The starting design is a nanobody (VHH) of 119 residues, modelled against metallo-beta-lactamase domain-containing protein 1, or possibly one domain of it. All structures and outcomes here are computational predictions, and real binding may differ. Residues are numbered sequentially along each chain, without an antibody numbering scheme.

The target sequence is: MAEVKVLIEGVHEEKGNKKLKASSTITLIKSDKNIIVDTGSFSDGQKIIDALAKDYLKPEDIDIVVLTHLHIDHTRNTNIFSNAVLYVKHSNSGAKWNISDTTVEAAEFDNLQIAKDVKTILTPGHFPFHISVVVNTQKGVVVIAGDAISKKDALGNIPRFQWNNEEYLRSQKKILDIADYIIPGHGKMFKVEK

The starting binder is: EVQLVESGGGLVQPGGSLRLSCAASGRTISTYRTGWFRQAPGQEREFVALIGPGSRSTDYSDSAKGRFTISRDNAKNTVYLQMNSLKPEDTGVYFCAALGLRDSGGDYWGQGTQVTVSS

Co-folded model of the target and the binder:
């Protein structure tokens, strides 16, 4: 079974009128590959390096980077993973980018197996080209939701900044139907009560 | 899930060399922190050497530095400990461990292989 942990807990804090502090949760998956899901905001680079070192990893040891979507606070440190293949849906077609030489090939992310016990699913709504990552673990199914579920308090609600509210609710239900645990876009892992 | 089988132990004279092997089955260990721990009779198990997942990062105990080299062969799903300049105090049972993600992962241990350094 794969293993998964929150490497850096994201933040989403309103700082008064029209100001927001935002950085995505950054997640490490261990299966037959080392995988990062989302890469945080501008100042997170050294935090990522330091957190990886606790597991004897360097950024060059990451095989795969998945971006759940292309908002700035999820994407800013992708280039430090110099040996990784980047999985991103940035149009109606998905893409796999080799970061080292900037070559690209098309990919479809609907139930795409990316490593043993690890797959992508389509979760549009917050963003039109949004994906989530499903991980089979010893403790159950963990879904790395991205901003399809931005925090625990977002369940059953429609937060601000959604591209399409109906798609958002549909994607949230899709995640809830399969997850035992959720890693939200901005927060720590939580168990799904059923 | 993961089974680890150590080999290469034995009896050797002081100053001699041994190469320990840790063969894994069930899953690849390329993404595991993998290494060696040893236990002498009446002593606690102690760290010897560790190699990082998919990386060239290595760590050694003070007693192993300069004498022991850890390496991996991912194609064979195997980790090695080359032990040179062996001393009587290196005597003990050597256990291979494949360590999961720190603070959240599961660890796997082998049954151990005996190393005896004696005249």
């Amino acid at each position: 079974m794969a293993e998964v942990k929150v490497l850096i807990e994201g933040v989403h804090e309103e700082k008064g009128n029209k100001k927001l502090k935002a950085s995505s949760t950054i997640t490490l998956i261990k299966s037959d590959k080392n995988i990062i899901v989302d890469t945080g905001s501008f100042s997170d680079g050294q935090k990522i390096i330091d957190a990886l070192a606790k597991d004897y990893l360097k950024p060059e040891d990451i095989d795969i980077v998945v971006l759940t979507h292309l908002h700035i606070d999820h994407t800013r440190n992708t280039n430090i993973f110099s040996n990784a293949v980047l999985y991103v849906k940035h149009s109606n077609s998905g893409a796999k980018w080799n970061i080292s030489d900037t070559t690209v090939e098309a990919a479809e992310f609907d139930n795409l197996q990316i490593a043993k016990d690890v797959k992508t699913i389509l979760t549009p709504g917050h963003f039109p080209f949004h994906i989530s990552v499903v991980v089979n673990t010893q403790k159950g199914v963990v879904v790395i939701a991205g901003d399809a579920i931005s925090k625990k308090d977002a369940l059953g609600n429609i937060p601000r900044f959604q591209w399409n509210n109906e798609e958002y609710l549909r994607s949230q239900k899709k995640i809830l139907d399969i997850a035992d645990y959720i890693i939200p876009g901005h927060g720590k892992m939580f168990k799904v009560e059923k | 899930e993961v089974q680890l089988v150590e080999s290469g132990g034995g009896l050797v004279q002081p100053g001699g060399s041994l190469r320990l092997s840790c063969a894994a089955s069930g899953r690849t260990i390329s993404t595991y922190r993998t290494g060696w721990f040893r236990q002498a009779p009446g002593q606690e198990r102690e760290f010897v050497a560790l190699i990082g997942p998919g990386s060239r990062s290595t760590d050694y105990s003070d007693s192993a530095k300069g004498r022991f080299t850890i390496s991996r062969d991912n194609a064979k799903n195997t980790v090695y400990l080359q032990m040179n300049s062996l001393k009587p105090e290196d005597t003990g049972v050597y256990f291979c461990a494949a360590l999961g993600l720190r603070d959240s992962g599961g660890d796997y241990w082998g049954q151990g292989t005996q190393v005896t350094v004696s005249s």

The binder uses all three CDR loops. In CDR1, T28, T31 and Y32 lie along the target's K30 to N34, while R27 forms a salt bridge with target D117. In CDR2, L50, P53 and D59 gather around target Y56. In CDR3, L101 rests on the strands bearing target E3, V4, K5, L28 and K30, and R102 reaches target K54 and D55. Each round mutates the best design so far, called the parent sequence.

Carrying R27V and S30L in CDR1 and G54L in CDR2, the binder is predicted to be much weaker than the parent sequence. Valine cannot keep the salt bridge to target D117, and the leucines bring hydrophobic bulk to positions that only grazed the acidic target residues D32 and D61. No reliable pose emerges, and the three effects cannot be separated.

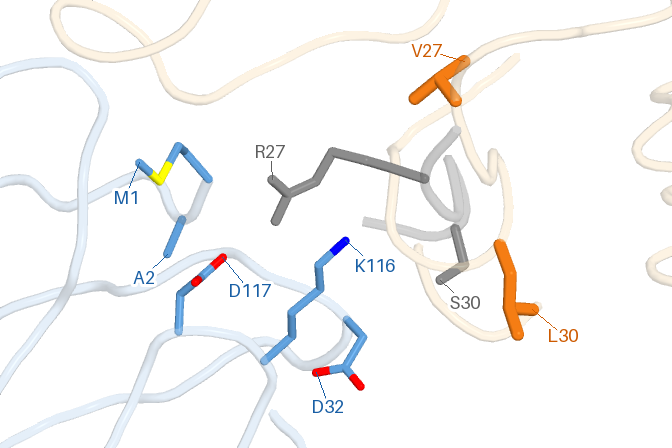
R27V and S30L near target M1, D32 and D117, with old side chains in gray, new ones in orange and target residues in blue. Only one of the repeated predictions is pictured each time, with dashes for its possible hydrogen bonds; some don't hold up in repeat predictions, and the text doesn't count them.

S30R on its own amounts to a neutral change in the model. Where serine hardly met target D32, arginine hydrogen bonds to that residue's backbone and forms a salt bridge with target D63. The charges suit each other, yet the new contacts bring no clear benefit, and the parent sequence is retained.

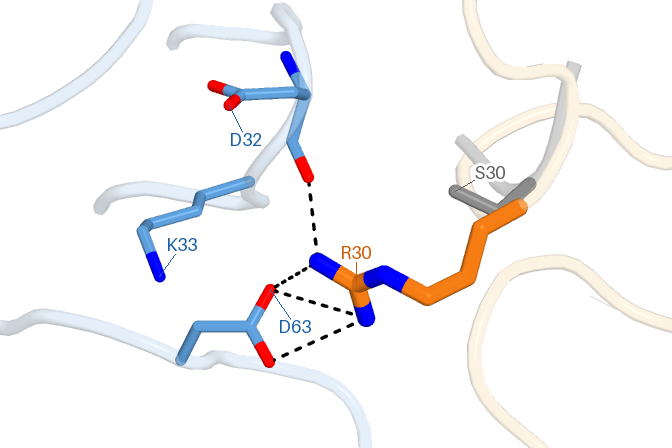
S30R beside target D32, K33 and D63.

For S57L in CDR2, the predicted outcome is a gain of affinity. The serine only brushed target Y56 and K58, whereas leucine packs against both and against target L57. The neighbouring binder residue R56 also settles onto target K58, E60 and D61, although binder R102 loses a hydrogen bond to the backbone of target K54. A larger nonpolar side chain plausibly fills out the contact with this loop, and S57L joins the parent sequence.

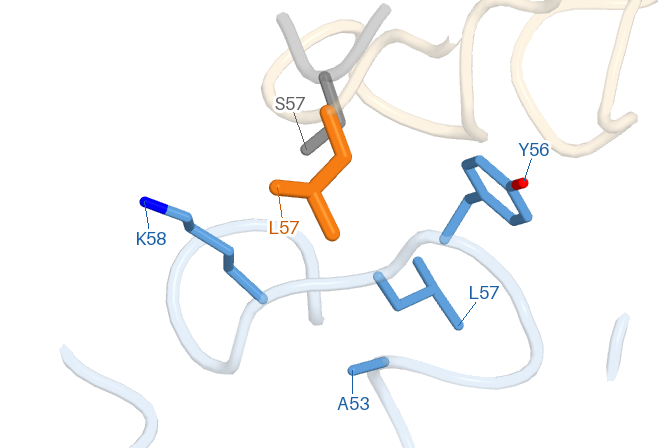
S57L with target Y56, L57 and K58.

The CDR2 variant G52W has a far lower computed affinity than the parent sequence. The glycine sits at the edge of contact with target Y56, and with tryptophan there the model cannot place the binder with confidence. There is probably no room for an indole ring, so the glycine stays.

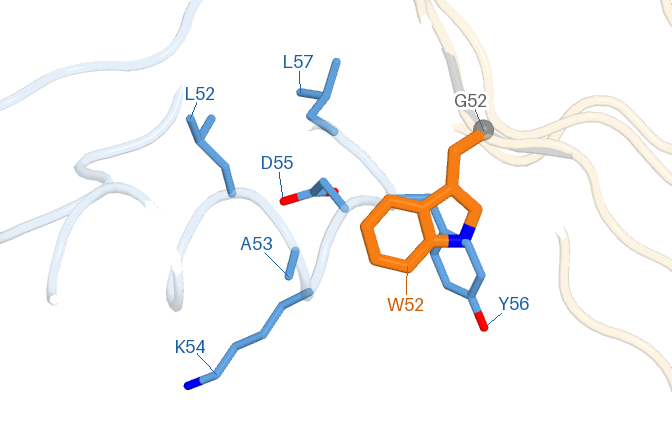
G52W laid onto the earlier design's pose, near target D55, Y56 and L57.

With T31W, P53Y and G100Q, one mutation in each CDR, the modelled complex weakens sharply. Binder T31 fitted against target K30 to N34, P53 lay on target Y56 and L57, and G100 skimmed target E3 and K30. All three replacements are larger, so crowding may be why no dependable pose is found, though none can be singled out.

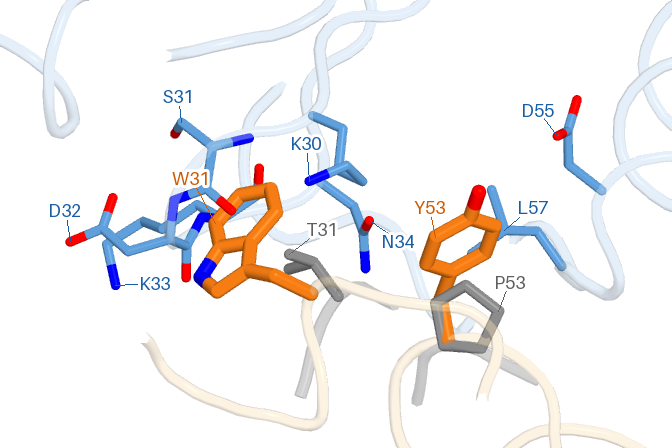
T31W and P53Y laid onto the earlier design's pose, by target K30 to N34, D55 and L57.

G54W is expected to make the binder hold the target much more loosely. The tryptophan packs on target D61, which glycine scarcely reached, but binder R56 loses its contact with target K58. This exchange hardly explains so large a drop. A carboxylate may be a poor partner for the bulky ring, or CDR2 may need the flexibility of glycine.

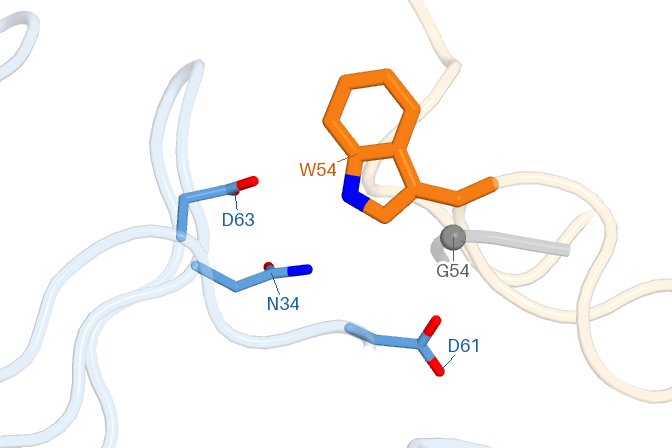
G54W near target N34, D61 and D63.

Carrying T58M in CDR2 with R102D and G106N in CDR3, the binder is predicted to be far weaker, and its placement becomes uncertain. Binder T58 was marginal to target Y56, while R102 made backbone hydrogen bonds to target K5 and D55, and G106 made one to target E3. Aspartate at 102 could be repelled by target D55, but the other two mutations may contribute as much.

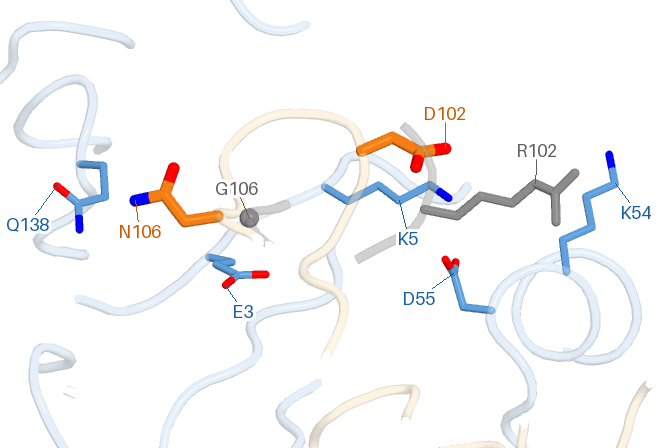
R102D and G106N among target E3, K5, K54 and D55.

Together, L50G, L57V and G105P are a major setback in the prediction. Both binder leucines packed on target Y56, so removing one side chain and shortening the other would thin the cover over that ring. Proline also constrains CDR3 where glycine lay close to target E3. Without a trustworthy pose, these remain possibilities.

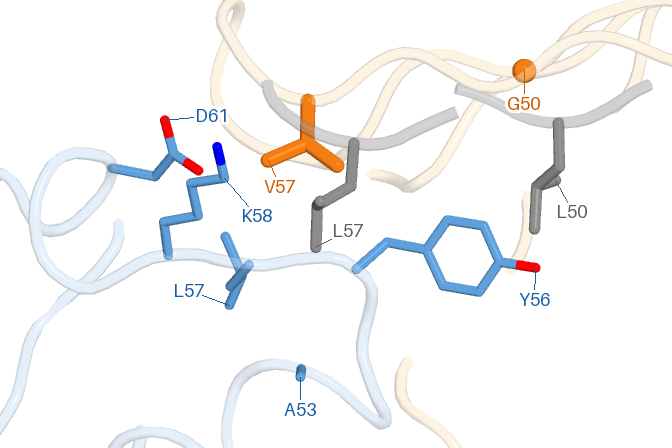
L57V and L50G around target Y56, L57 and K58.

For G106P alone, the predicted outcome is a large loss of affinity, with no well-defined pose. The glycine's backbone was hydrogen bonded to target E3. Proline has no amide hydrogen to donate and restricts the backbone angles, and either property could break that link.

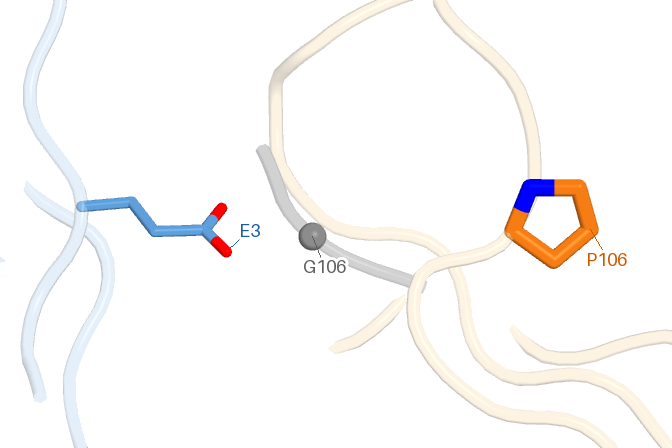
G106P laid onto the earlier design's pose, next to target E3.

The variant L101D has a much lower modelled affinity than the parent sequence, and no convincing complex forms. Leucine packed on target V4 and L28 and along target E3, K5 and K30. Despite the nearby lysines, aspartate probably suits this site badly, since it would bury a charge against nonpolar surface and close to target E3.

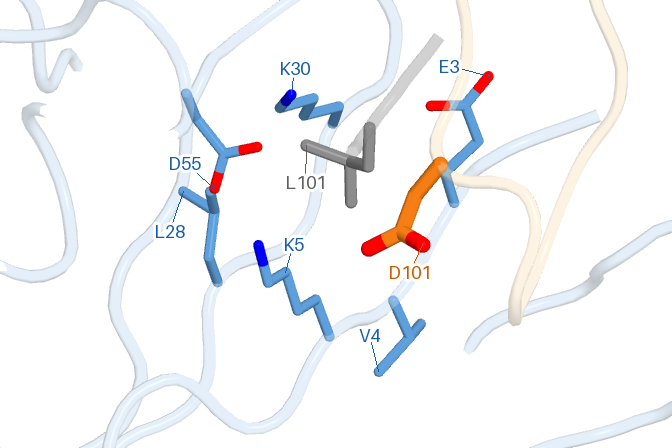
L101D with target E3, V4, K5, L28 and K30.

Owing to S30R, now made in the parent sequence containing S57L, the predicted complex strengthens. Arginine again replaces a faint contact with a hydrogen bond to the backbone of target D32 and a salt bridge to target D63. These are the same interactions that earlier made no clear difference, so the contacts do not explain why the outcomes differ. The benefit may depend on S57L or partly reflect variation between predictions. S30R is carried forward.

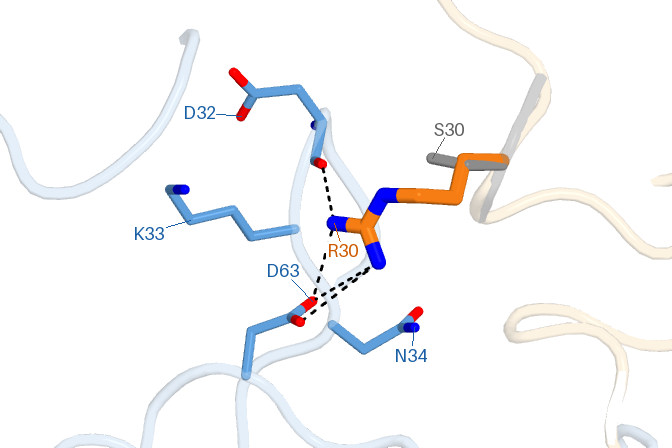
S30R with target D32, N34 and D63.

With P53F, the binder is expected to grip the target far more loosely. Proline packed on target Y56 and L57, but phenylalanine, although also hydrophobic, leaves the pose unresolved. The site may need a compact residue, or proline may be holding CDR2 in shape. Either reading also fits the earlier variant containing P53Y.

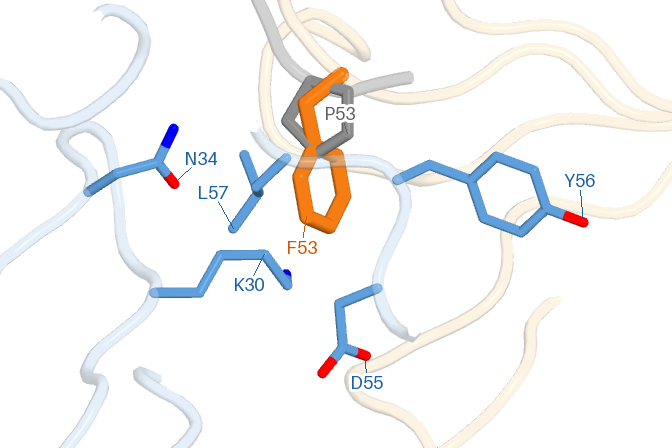
P53F near target D55, Y56 and L57.

Carrying Y32F in CDR1 with L101F and G106S in CDR3, the binder is predicted to be stronger than the parent sequence. Binder F32 still packs on target K30, without the hydrogen bond that tyrosine made. F101 keeps the leucine's packing partners and its backbone bond to target E3, while S106 keeps its own backbone bond to E3 and adds a hydrogen bond to target Q138. Elsewhere, binder T31 stops packing on target K30, and binder R102 loses its backbone bond to target K5 and its packing on K54. Fuller coverage of the strands and the new polar contact may outweigh these losses, but no mutation can be credited alone. All three enter the parent sequence.

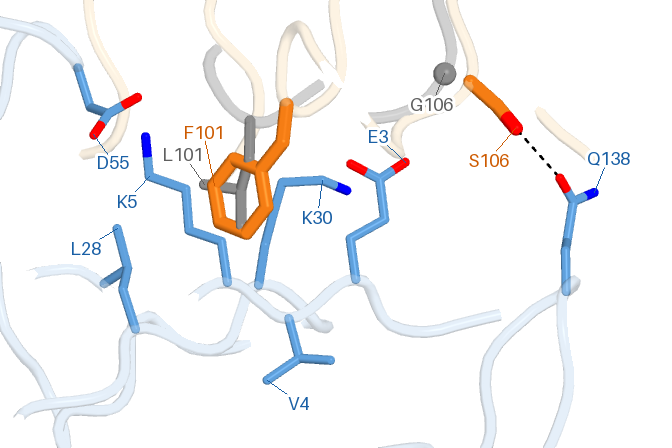
L101F and G106S with target E3, V4, L28, K30 and Q138.

The combination of P53V, R56S and F101R represents a severe predicted setback, with no credible pose. It removes the proline lying on target Y56 and L57, along with the arginine that bonded to the backbone of target E60 and formed a salt bridge with D61. It also puts a positive charge where phenylalanine covered target V4 and L28, near K5 and K30. Any of these could be costly.

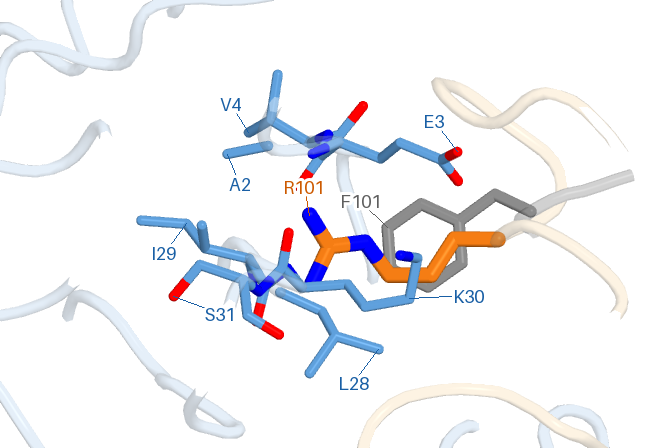
F101R laid onto the earlier design's pose, near target E3, V4, L28 and K30.

For T31M, F32Y and R56I, the predicted outcome is a steep loss of affinity, and the binder's position is left in doubt. Methionine replaces a threonine that bonded to the backbone of target S31 and packed on D32 to N34, and isoleucine cannot pair with target D61. Tyrosine at binder position 32 was accommodated against target K30 in earlier parents, which makes the other two mutations likelier causes.

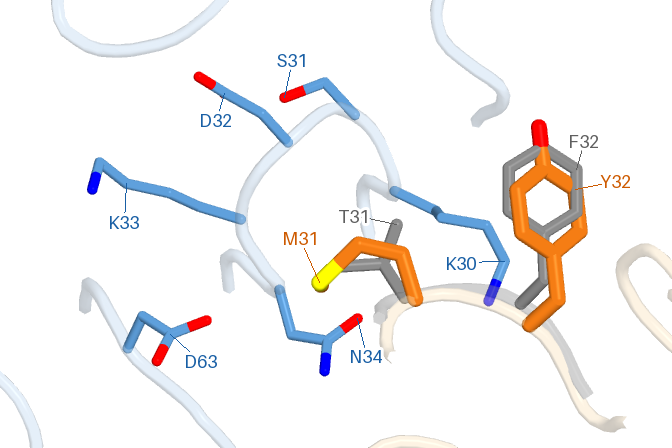
T31M and F32Y along target K30 to N34.

The variant G52N shows a far lower computed affinity than the parent sequence. Asparagine packs on target Y56 where glycine only grazed it, but binder L50 loses that ring and binder R56 loses target K58. Binder T31 gains packing and a backbone bond with target K30, binder R102 gains a backbone bond to target D55, and binder R27 no longer sits near the like charge of K30. These gains evidently do not compensate. Taken with G52W, the result suggests that even a modest side chain here disturbs the seating of CDR2.

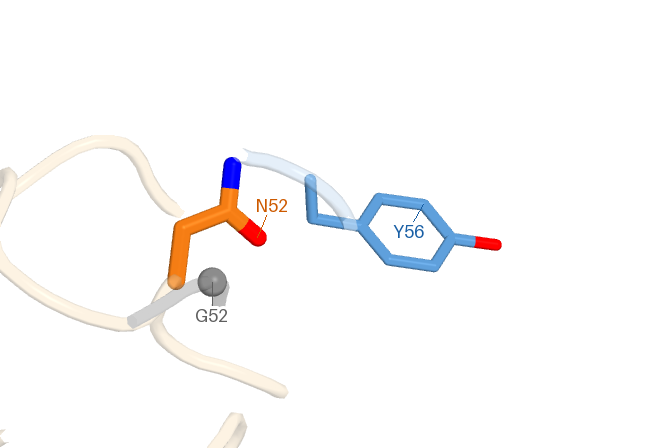
G52N against target Y56.

The best design overall carries S30R, Y32F, S57L, L101F and G106S. It is predicted to bind far better than the starting design, and its interface is modelled with confidence.

Its sequence is: EVQLVESGGGLVQPGGSLRLSCAASGRTIRTFRTGWFRQAPGQEREFVALIGPGSRLTDYSDSAKGRFTISRDNAKNTVYLQMNSLKPEDTGVYFCAALGFRDSGSDYWGQGTQVTVSS

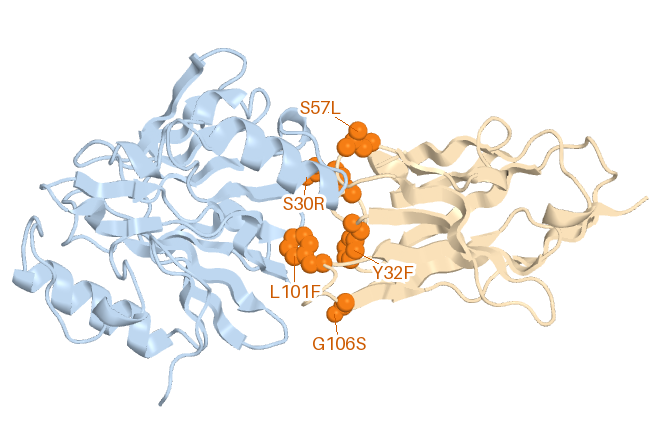
The whole final complex, with the target in pale blue, the binder in pale orange and the side chains that differ from the start as orange spheres.

Against this target, the predictions favor two nonpolar contacts bordered by polar ones. Binder position 101 suits leucine or phenylalanine over target V4 and L28, while binder L50, P53 and L57 enclose target Y56, with D59 hydrogen bonding to it. Around these patches, the favored design pairs binder arginines 30, 56 and 102 with target D63, D61 and D55 respectively, although only R30 is tested alone, and it helps in just one of two backgrounds. It also keeps a small polar threonine at 31, an aromatic ring at 32 against target K30, and a small residue at 106 whose backbone can bond to target E3. The predictions argue against replacing the binder's glycines at 52 and 54, and against an aromatic ring at 53, a charge at 101 or proline at 106.